# Side-chain replacements in a minibinder against a Marinococcus YpoC-like protein

A helical histidine, next in sequence to a tyrosine and a phenylalanine, marks the site on the target, a YpoC-like domain-containing protein from Marinococcus. Its ring offers both a flat packing surface and hydrogen-bonding nitrogens.

Target sequence: MVNIQIPSSFQHEIFYTVTQIEVDEKTDRQTAALSHPFWYEIAYDNGIAGTPPWQENINQHIKAFMQWWEEHLPFLDECWDERDKEKAAPYMRLGLAHWLCTLFWMNERPVPSAKPEELIAESRQLAHKPINVEERLGFLLEYPNYFHSYLQLKELYTEVKKKEALAKRSRNHE

Starting 79-residue minibinder: MTAAEILIRRAVEKSKDWYKKNGAKIDLFIENDQLTVRLTKGDKEKAIGVNDIPDSKAKTPYFKYLVALVELDEEFGLD

Binder helix 1 meets target W80, D81, R83, F147 and E155, while helix 2 covers target E135, F139, Y143 and Y146. Both helices reach the histidine, H148. Nothing here has been assayed; all structures and binding outcomes are model predictions. Every replacement is in the binder, and each mutant is built from and compared with the best design so far.

## 1. Y19W + K21I + L69Y

The Y19W + K21I + L69Y mutant ranks worse than the starting design. In helix 1, W19 gives up the tyrosine's hydrogen bond and packing with target H148, and I21 cannot keep the salt bridge to target D81. Y69 in helix 2 still rests against H148, but polar links to target W80, R83 and E155 disappear. A loosened helix 1 is a plausible cause, though no single replacement can be blamed.

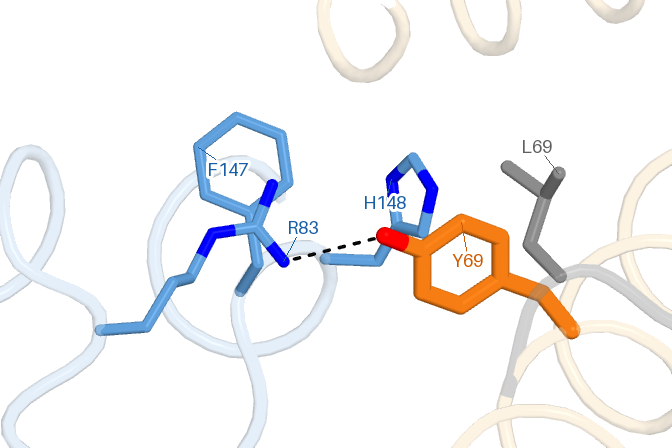
L69Y near target R83, F147 and H148, with the old side chain gray, the new one orange and target residues blue. Only one of the repeated predictions is pictured each time, with dashes for its possible hydrogen bonds; the discussion ignores those that don't recur across predictions.

## 2. L69V

With L69V, predicted binding is stronger. Valine retains leucine's contact with target H148. Along helix 2, binder Y62 gains packing against target Q152, and binder F63 exchanges target R136 for G138. The shorter side chain may let the helix settle more comfortably, and V69 is carried forward.

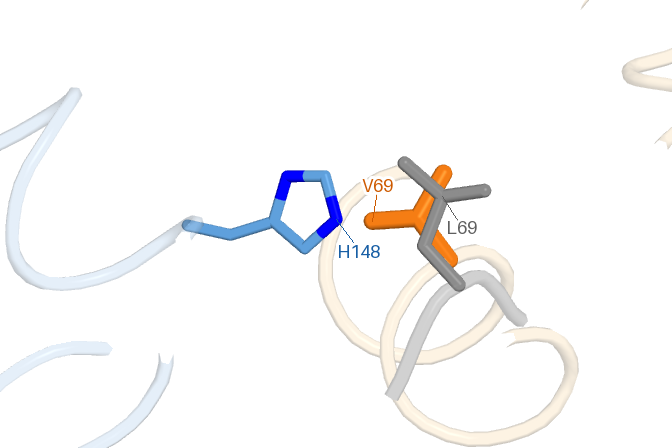
L69V beside target H148.

## 3. E74K

E74K is predicted to bind worse. The helix 2 glutamate hydrogen-bonds to target Y146, whereas lysine only lies against it. Lysine cannot accept a hydrogen bond from the tyrosine hydroxyl, and new backbone bonds from binder K59 and T60 to target E135 apparently do not compensate.

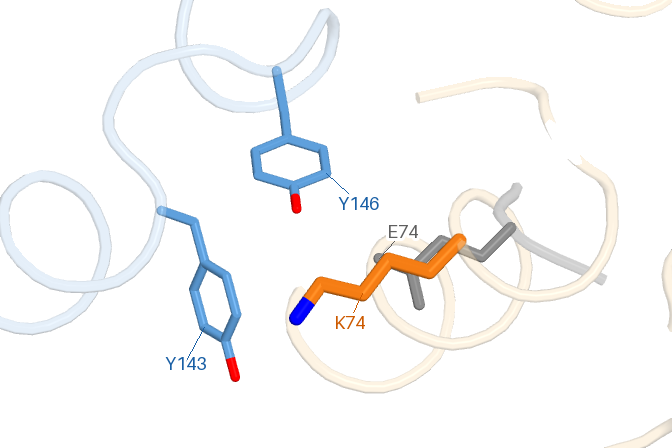
E74K with target Y143 and Y146.

## 4. K14F + N22L + P61T

Combining K14F, N22L and P61T makes predicted binding far weaker. In helix 1, F14 trades a salt bridge to target E155 for packing against L151 and E155, and L22 touches target R83 without asparagine's hydrogen bond. Position 61 in helix 2 has little contact before or after. Hydrogen bonds to target W80 and Y146 also vanish, so the penalty may reflect accumulated polar losses.

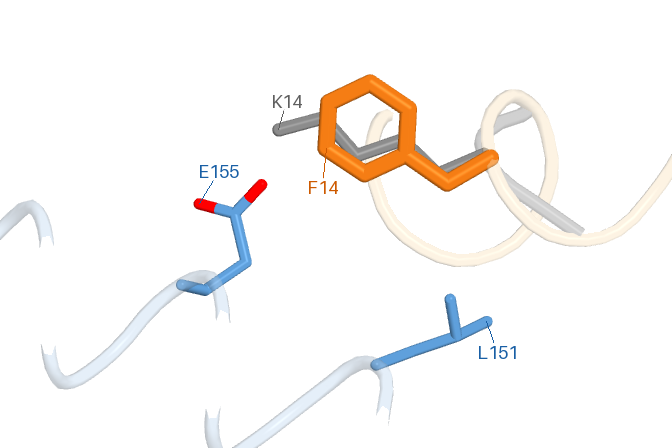
K14F with target L151 and E155.

## 5. K14Y + S15A + T60G

The K14Y + S15A + T60G mutant ranks better. Y14 lies against target L151 and E155 in place of the lysine's salt bridge, while binder R10 gains a bridge to target E159 despite nearing the like-charged target R136. A15, like serine, only grazes the target. In the loop before helix 2, G60 surrenders threonine's hydrogen bond and packing with target E135, perhaps in exchange for backbone freedom. The contributions cannot be separated, and all three replacements are kept.

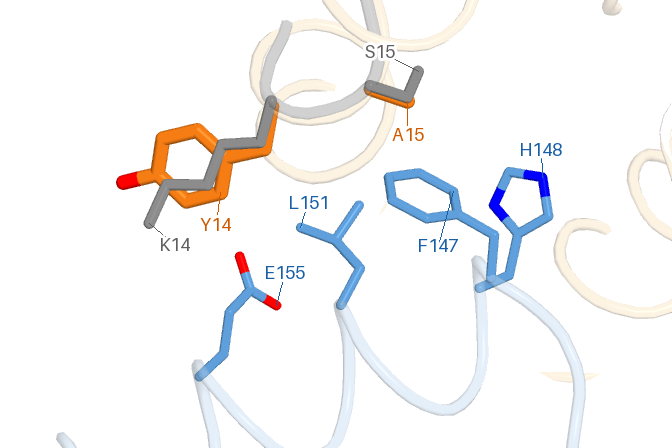
K14Y and S15A with target F147, H148, L151 and E155.

## 6. F63L

F63L ranks far worse. The helix 2 phenylalanine spans target E135, G138 and F139 and makes a backbone hydrogen bond to E135; leucine retains only F139. Binder V67 and D79 also lose their packing with target Y143 and Y146, respectively. Hydrophobicity alone seems insufficient here, probably because leucine lacks the reach.

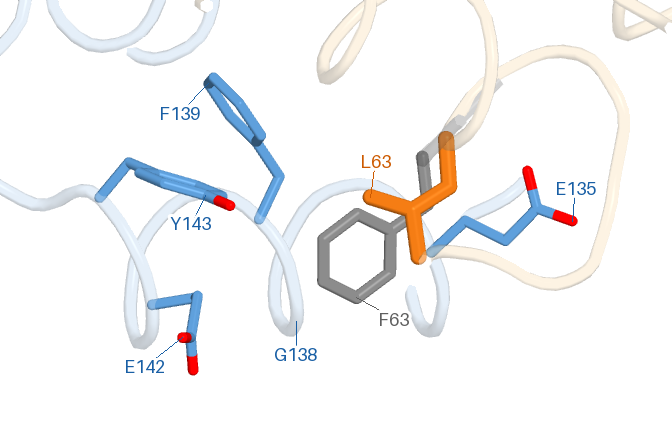
F63L among target E135, G138, F139, E142 and Y143.

## 7. Y14H

Y14H leaves predicted binding about the same. Histidine replaces the tyrosine's packing against target L151 and E155 with a hydrogen bond to E155, and binder L66 regains contact with target Q152. The exchange appears even, and Y14 stays.

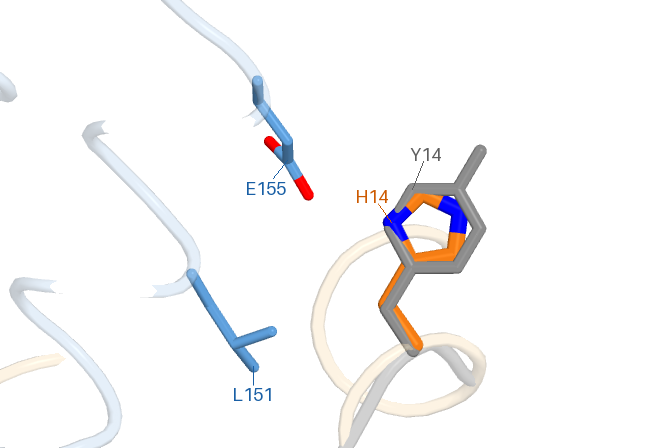
Y14H beside target L151 and E155.

## 8. N22Q + Y62F + F63K

Together, N22Q, Y62F and F63K rank about level with the best design so far. Q22 keeps the hydrogen bond to target R83 and adds one to the target D81 backbone. F62, lacking a hydroxyl, loses its bond to target Q152. K63 leaves target G138 but preserves the contacts with E135 and F139 and forms a salt bridge to target E142. A long lysine may thus partly stand in for the ring, although its companions could mask a cost. None is retained.

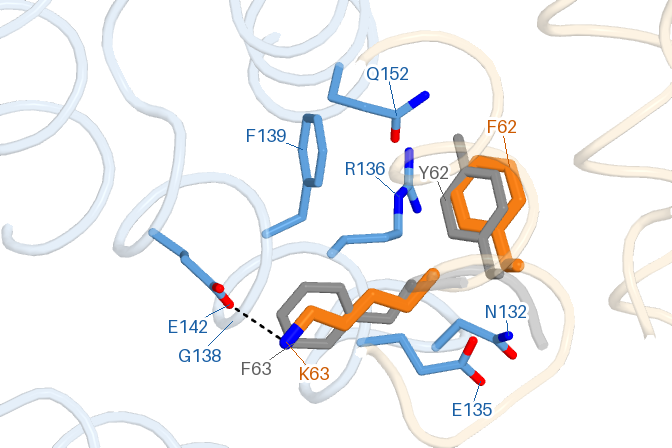
Y62F and F63K with target E135, R136, F139, E142 and Q152.

## 9. D79E

Predicted binding is essentially unchanged by D79E. The binder's terminal residue leans on target Y146 as either aspartate or glutamate. An extra methylene preserves the charge and adds no contact, and D79 remains.

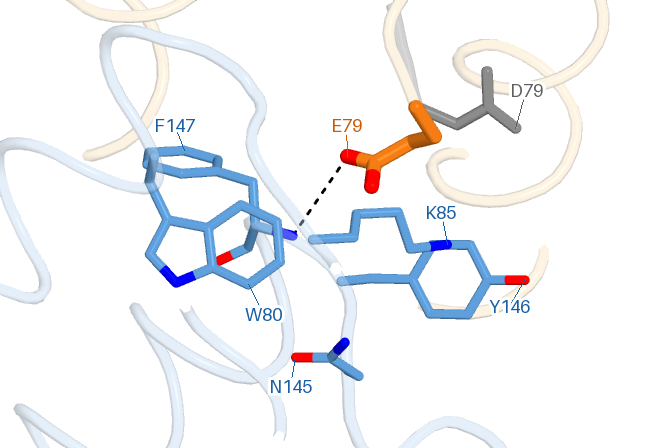
D79E near target W80, K85, Y146 and F147.

## 10. L7F + R10K + Y19F

The L7F + R10K + Y19F mutant is predicted to bind far worse. All three positions lie in helix 1. F7 keeps target I131 and N132 but loses R136, and K10 drops the salt bridge to target E159. F19 still touches target H148 but has no hydroxyl to bond with it. The missing polar interactions are likely contributors, though neither loss is tested alone.

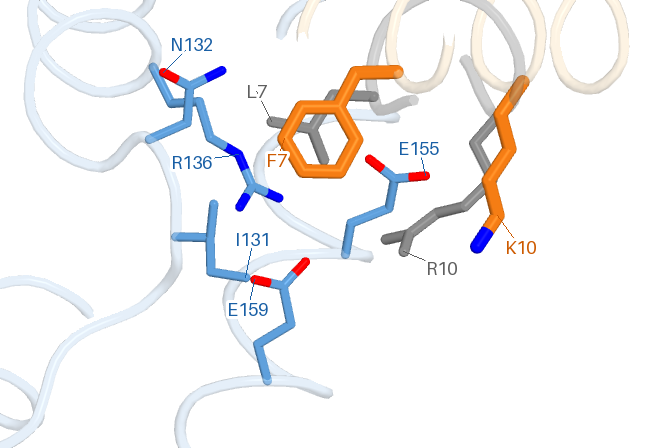
L7F and R10K with target I131, N132, R136, E155 and E159.

## 11. Y14N

Y14N makes little difference to the ranking. Like histidine, asparagine hydrogen-bonds to target E155 instead of packing against L151 and E155. Position 14 therefore seems not to require an aromatic ring, although tyrosine is retained.

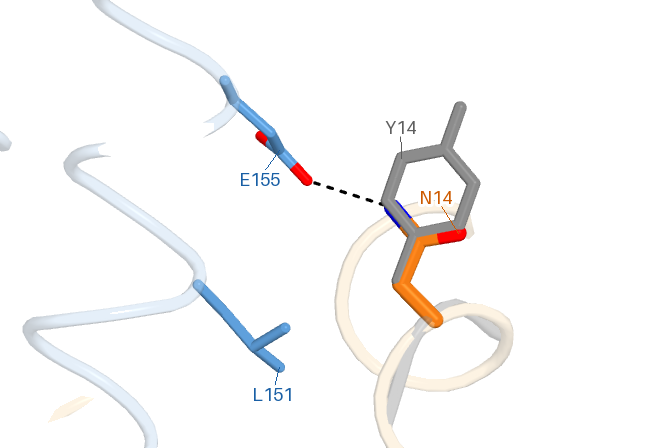
Y14N beside target L151 and E155.

## 12. A4H + G60K + P61N

With A4H + G60K + P61N, the design ranks far worse. Beforehand, binder A4 only brushes target N132, as G60 and P61 do target E135. The mutant cannot be placed reliably on the target, so contacts do not explain the result. Removing both glycine and proline at the entrance to helix 2 could disturb the local backbone.

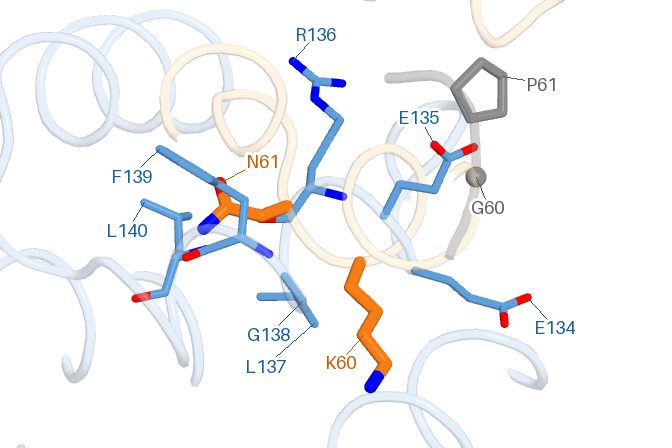
P61N and G60K, superimposed on the earlier design's pose, near target E135, R136, G138 and F139.

## 13. K21L

K21L is predicted to bind about equally well. The helix 1 lysine's salt bridge to target D81 becomes a simple packing contact. This suggests that the charge pair contributes little net benefit, as is common when water competes for charged groups. K21 stays.

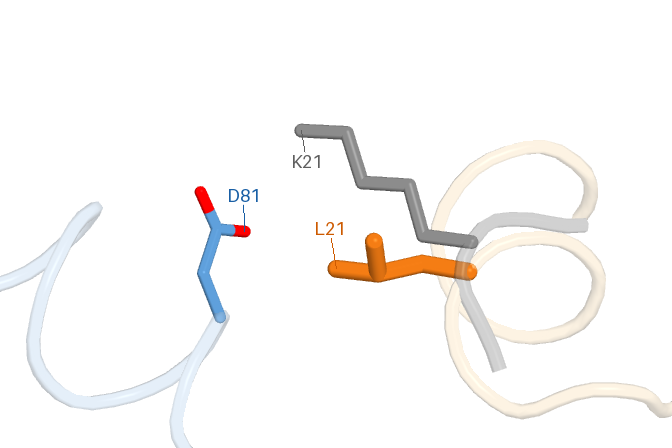
K21L beside target D81.

## 14. Y62L

Y62L strengthens predicted binding. Near the start of helix 2, leucine keeps the backbone hydrogen bond to target E135 and the packing against E135 and R136. It relinquishes the tyrosine's contacts with target Q152, which binder L66 now touches. That L66 contact also appears in mutants that bring no gain, so a better fit of the compact leucine may be the explanation. L62 is carried forward.

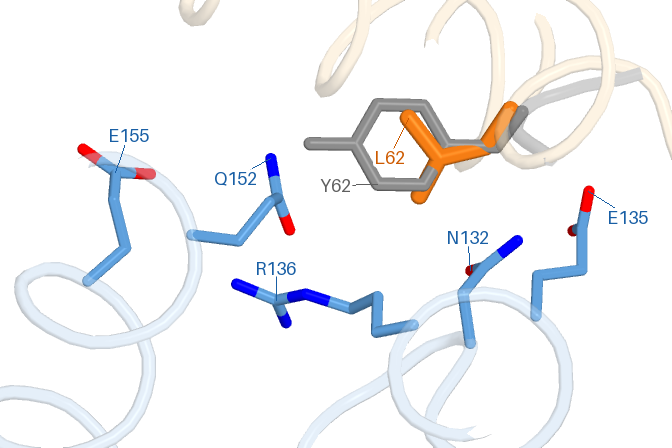
Y62L among target N132, E135, R136, Q152 and E155.

## 15. K59R

The K59R mutant ranks about the same. The loop lysine scarcely reaches target E135, whereas arginine forms a salt bridge to target E117 and touches G138. Binder K57 also pairs with E117. These peripheral additions bring no evident benefit, perhaps because ordering a loop has its own cost, and K59 is kept.

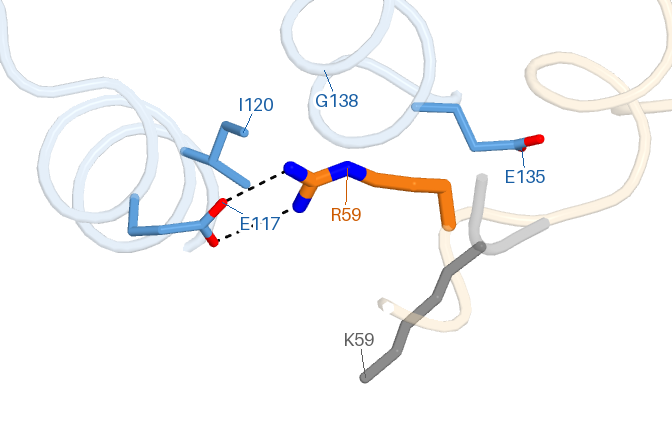
K59R with target E117, I120, E135 and G138.

## 16. A4Q + N22D + G60N

For A4Q + N22D + G60N, predicted binding is far weaker. Q4 finds no lasting partner, D22 turns the hydrogen bond to target R83 into a salt bridge, and N60 gains packing and a backbone hydrogen bond with target E135. However, the binder shifts: its L7 leaves target I131 and N132, and its Y14 leaves target E155. Those helix 1 losses may outweigh the local gains, with no single replacement identifiable as the cause.

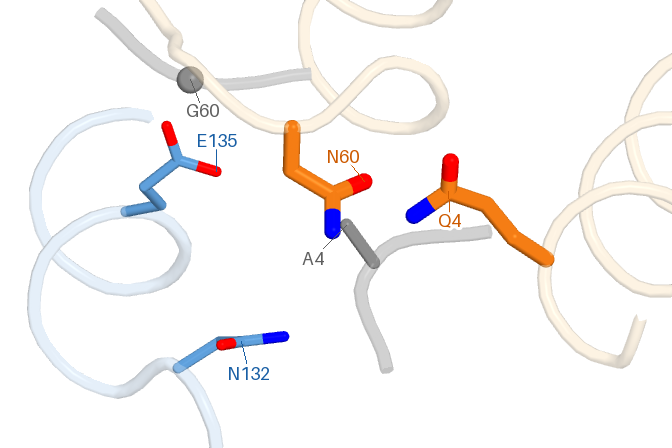
G60N and A4Q with target N132 and E135.

## 17. W18H

W18H has no clear effect on predicted binding. The smaller helix 1 ring keeps target F147 but loses tryptophan's packing with target R83 and its hydrogen bond to the target W80 backbone. The F147 contact may be the more useful part of this position's role. W18 remains.

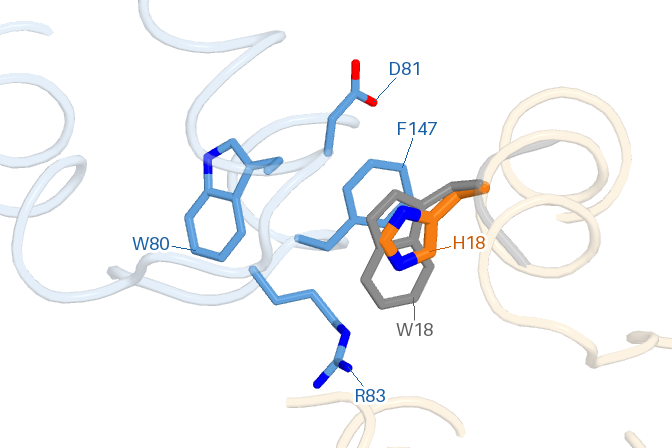
W18H among target W80, D81, R83 and F147.

## 18. V67Y

V67Y ranks worse. The helix 2 valine sits against target Y143, while the larger tyrosine only skims F139 and Y143. Around target Y146, binder V69 and D73 gain hydrogen bonds as E74 and D79 lose their contacts; binder L62 also stops packing against target E135. The ring probably fits poorly and unsettles the helix, so V67 stays.

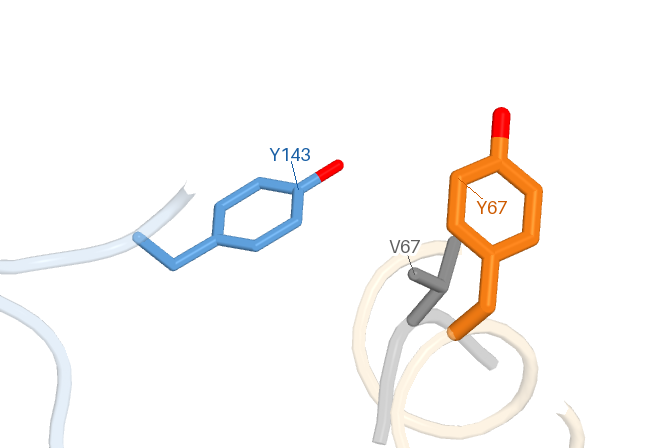
V67Y beside target Y143.

## The final design and what the target favors

The best design overall is mutant 14, which carries K14Y + S15A + T60G + Y62L + L69V. It ranks far better than the starting design, and its interface is predicted with confidence.

Final sequence: MTAAEILIRRAVEYAKDWYKKNGAKIDLFIENDQLTVRLTKGDKEKAIGVNDIPDSKAKGPLFKYLVAVVELDEEFGLD

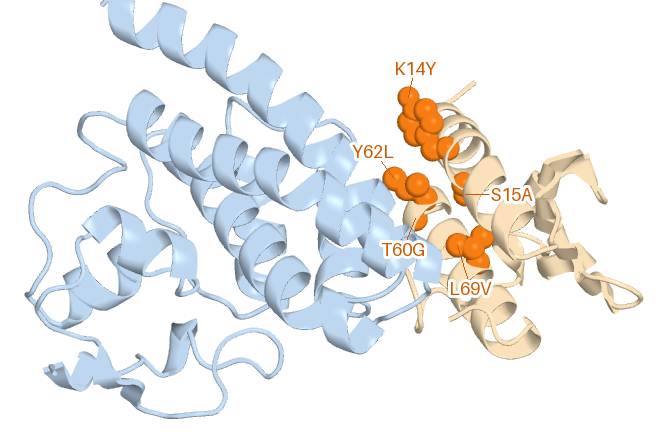
The whole final complex, with the target pale blue, the binder pale orange and side chains that differ from the start as orange spheres.

The predictions favor mostly compact hydrophobic side chains along binder helix 2: leucine at 62 against target E135 and R136, valine at 67 against target Y143, and valine at 69 against target H148. Binder L66 and V70 complete this face over target F139 but are not varied. Position 63 favors enough reach to cover both target E135 and F139, as phenylalanine does.

Polar groups border this face. Binder E74 is preferred to lysine opposite target Y146. Binder Y19 and D73 hydrogen-bond to target H148, and both mutants lacking Y19 rank lower, though each has other replacements. In helix 1, L7 packs against target I131 and N132, R10 pairs with target E155 in the final model, and N22 bonds to target R83. Other positions on this helix are more permissive: 14 accepts tyrosine, histidine or asparagine, 18 tryptophan or histidine, and 21 lysine or leucine.

The predictions disfavor leucine at binder position 63, tyrosine at 67 and charge reversal at 74. They also suggest caution with G60 and P61, since every combination replacing either ranks far worse. An added salt bridge does not by itself ensure stronger predicted binding.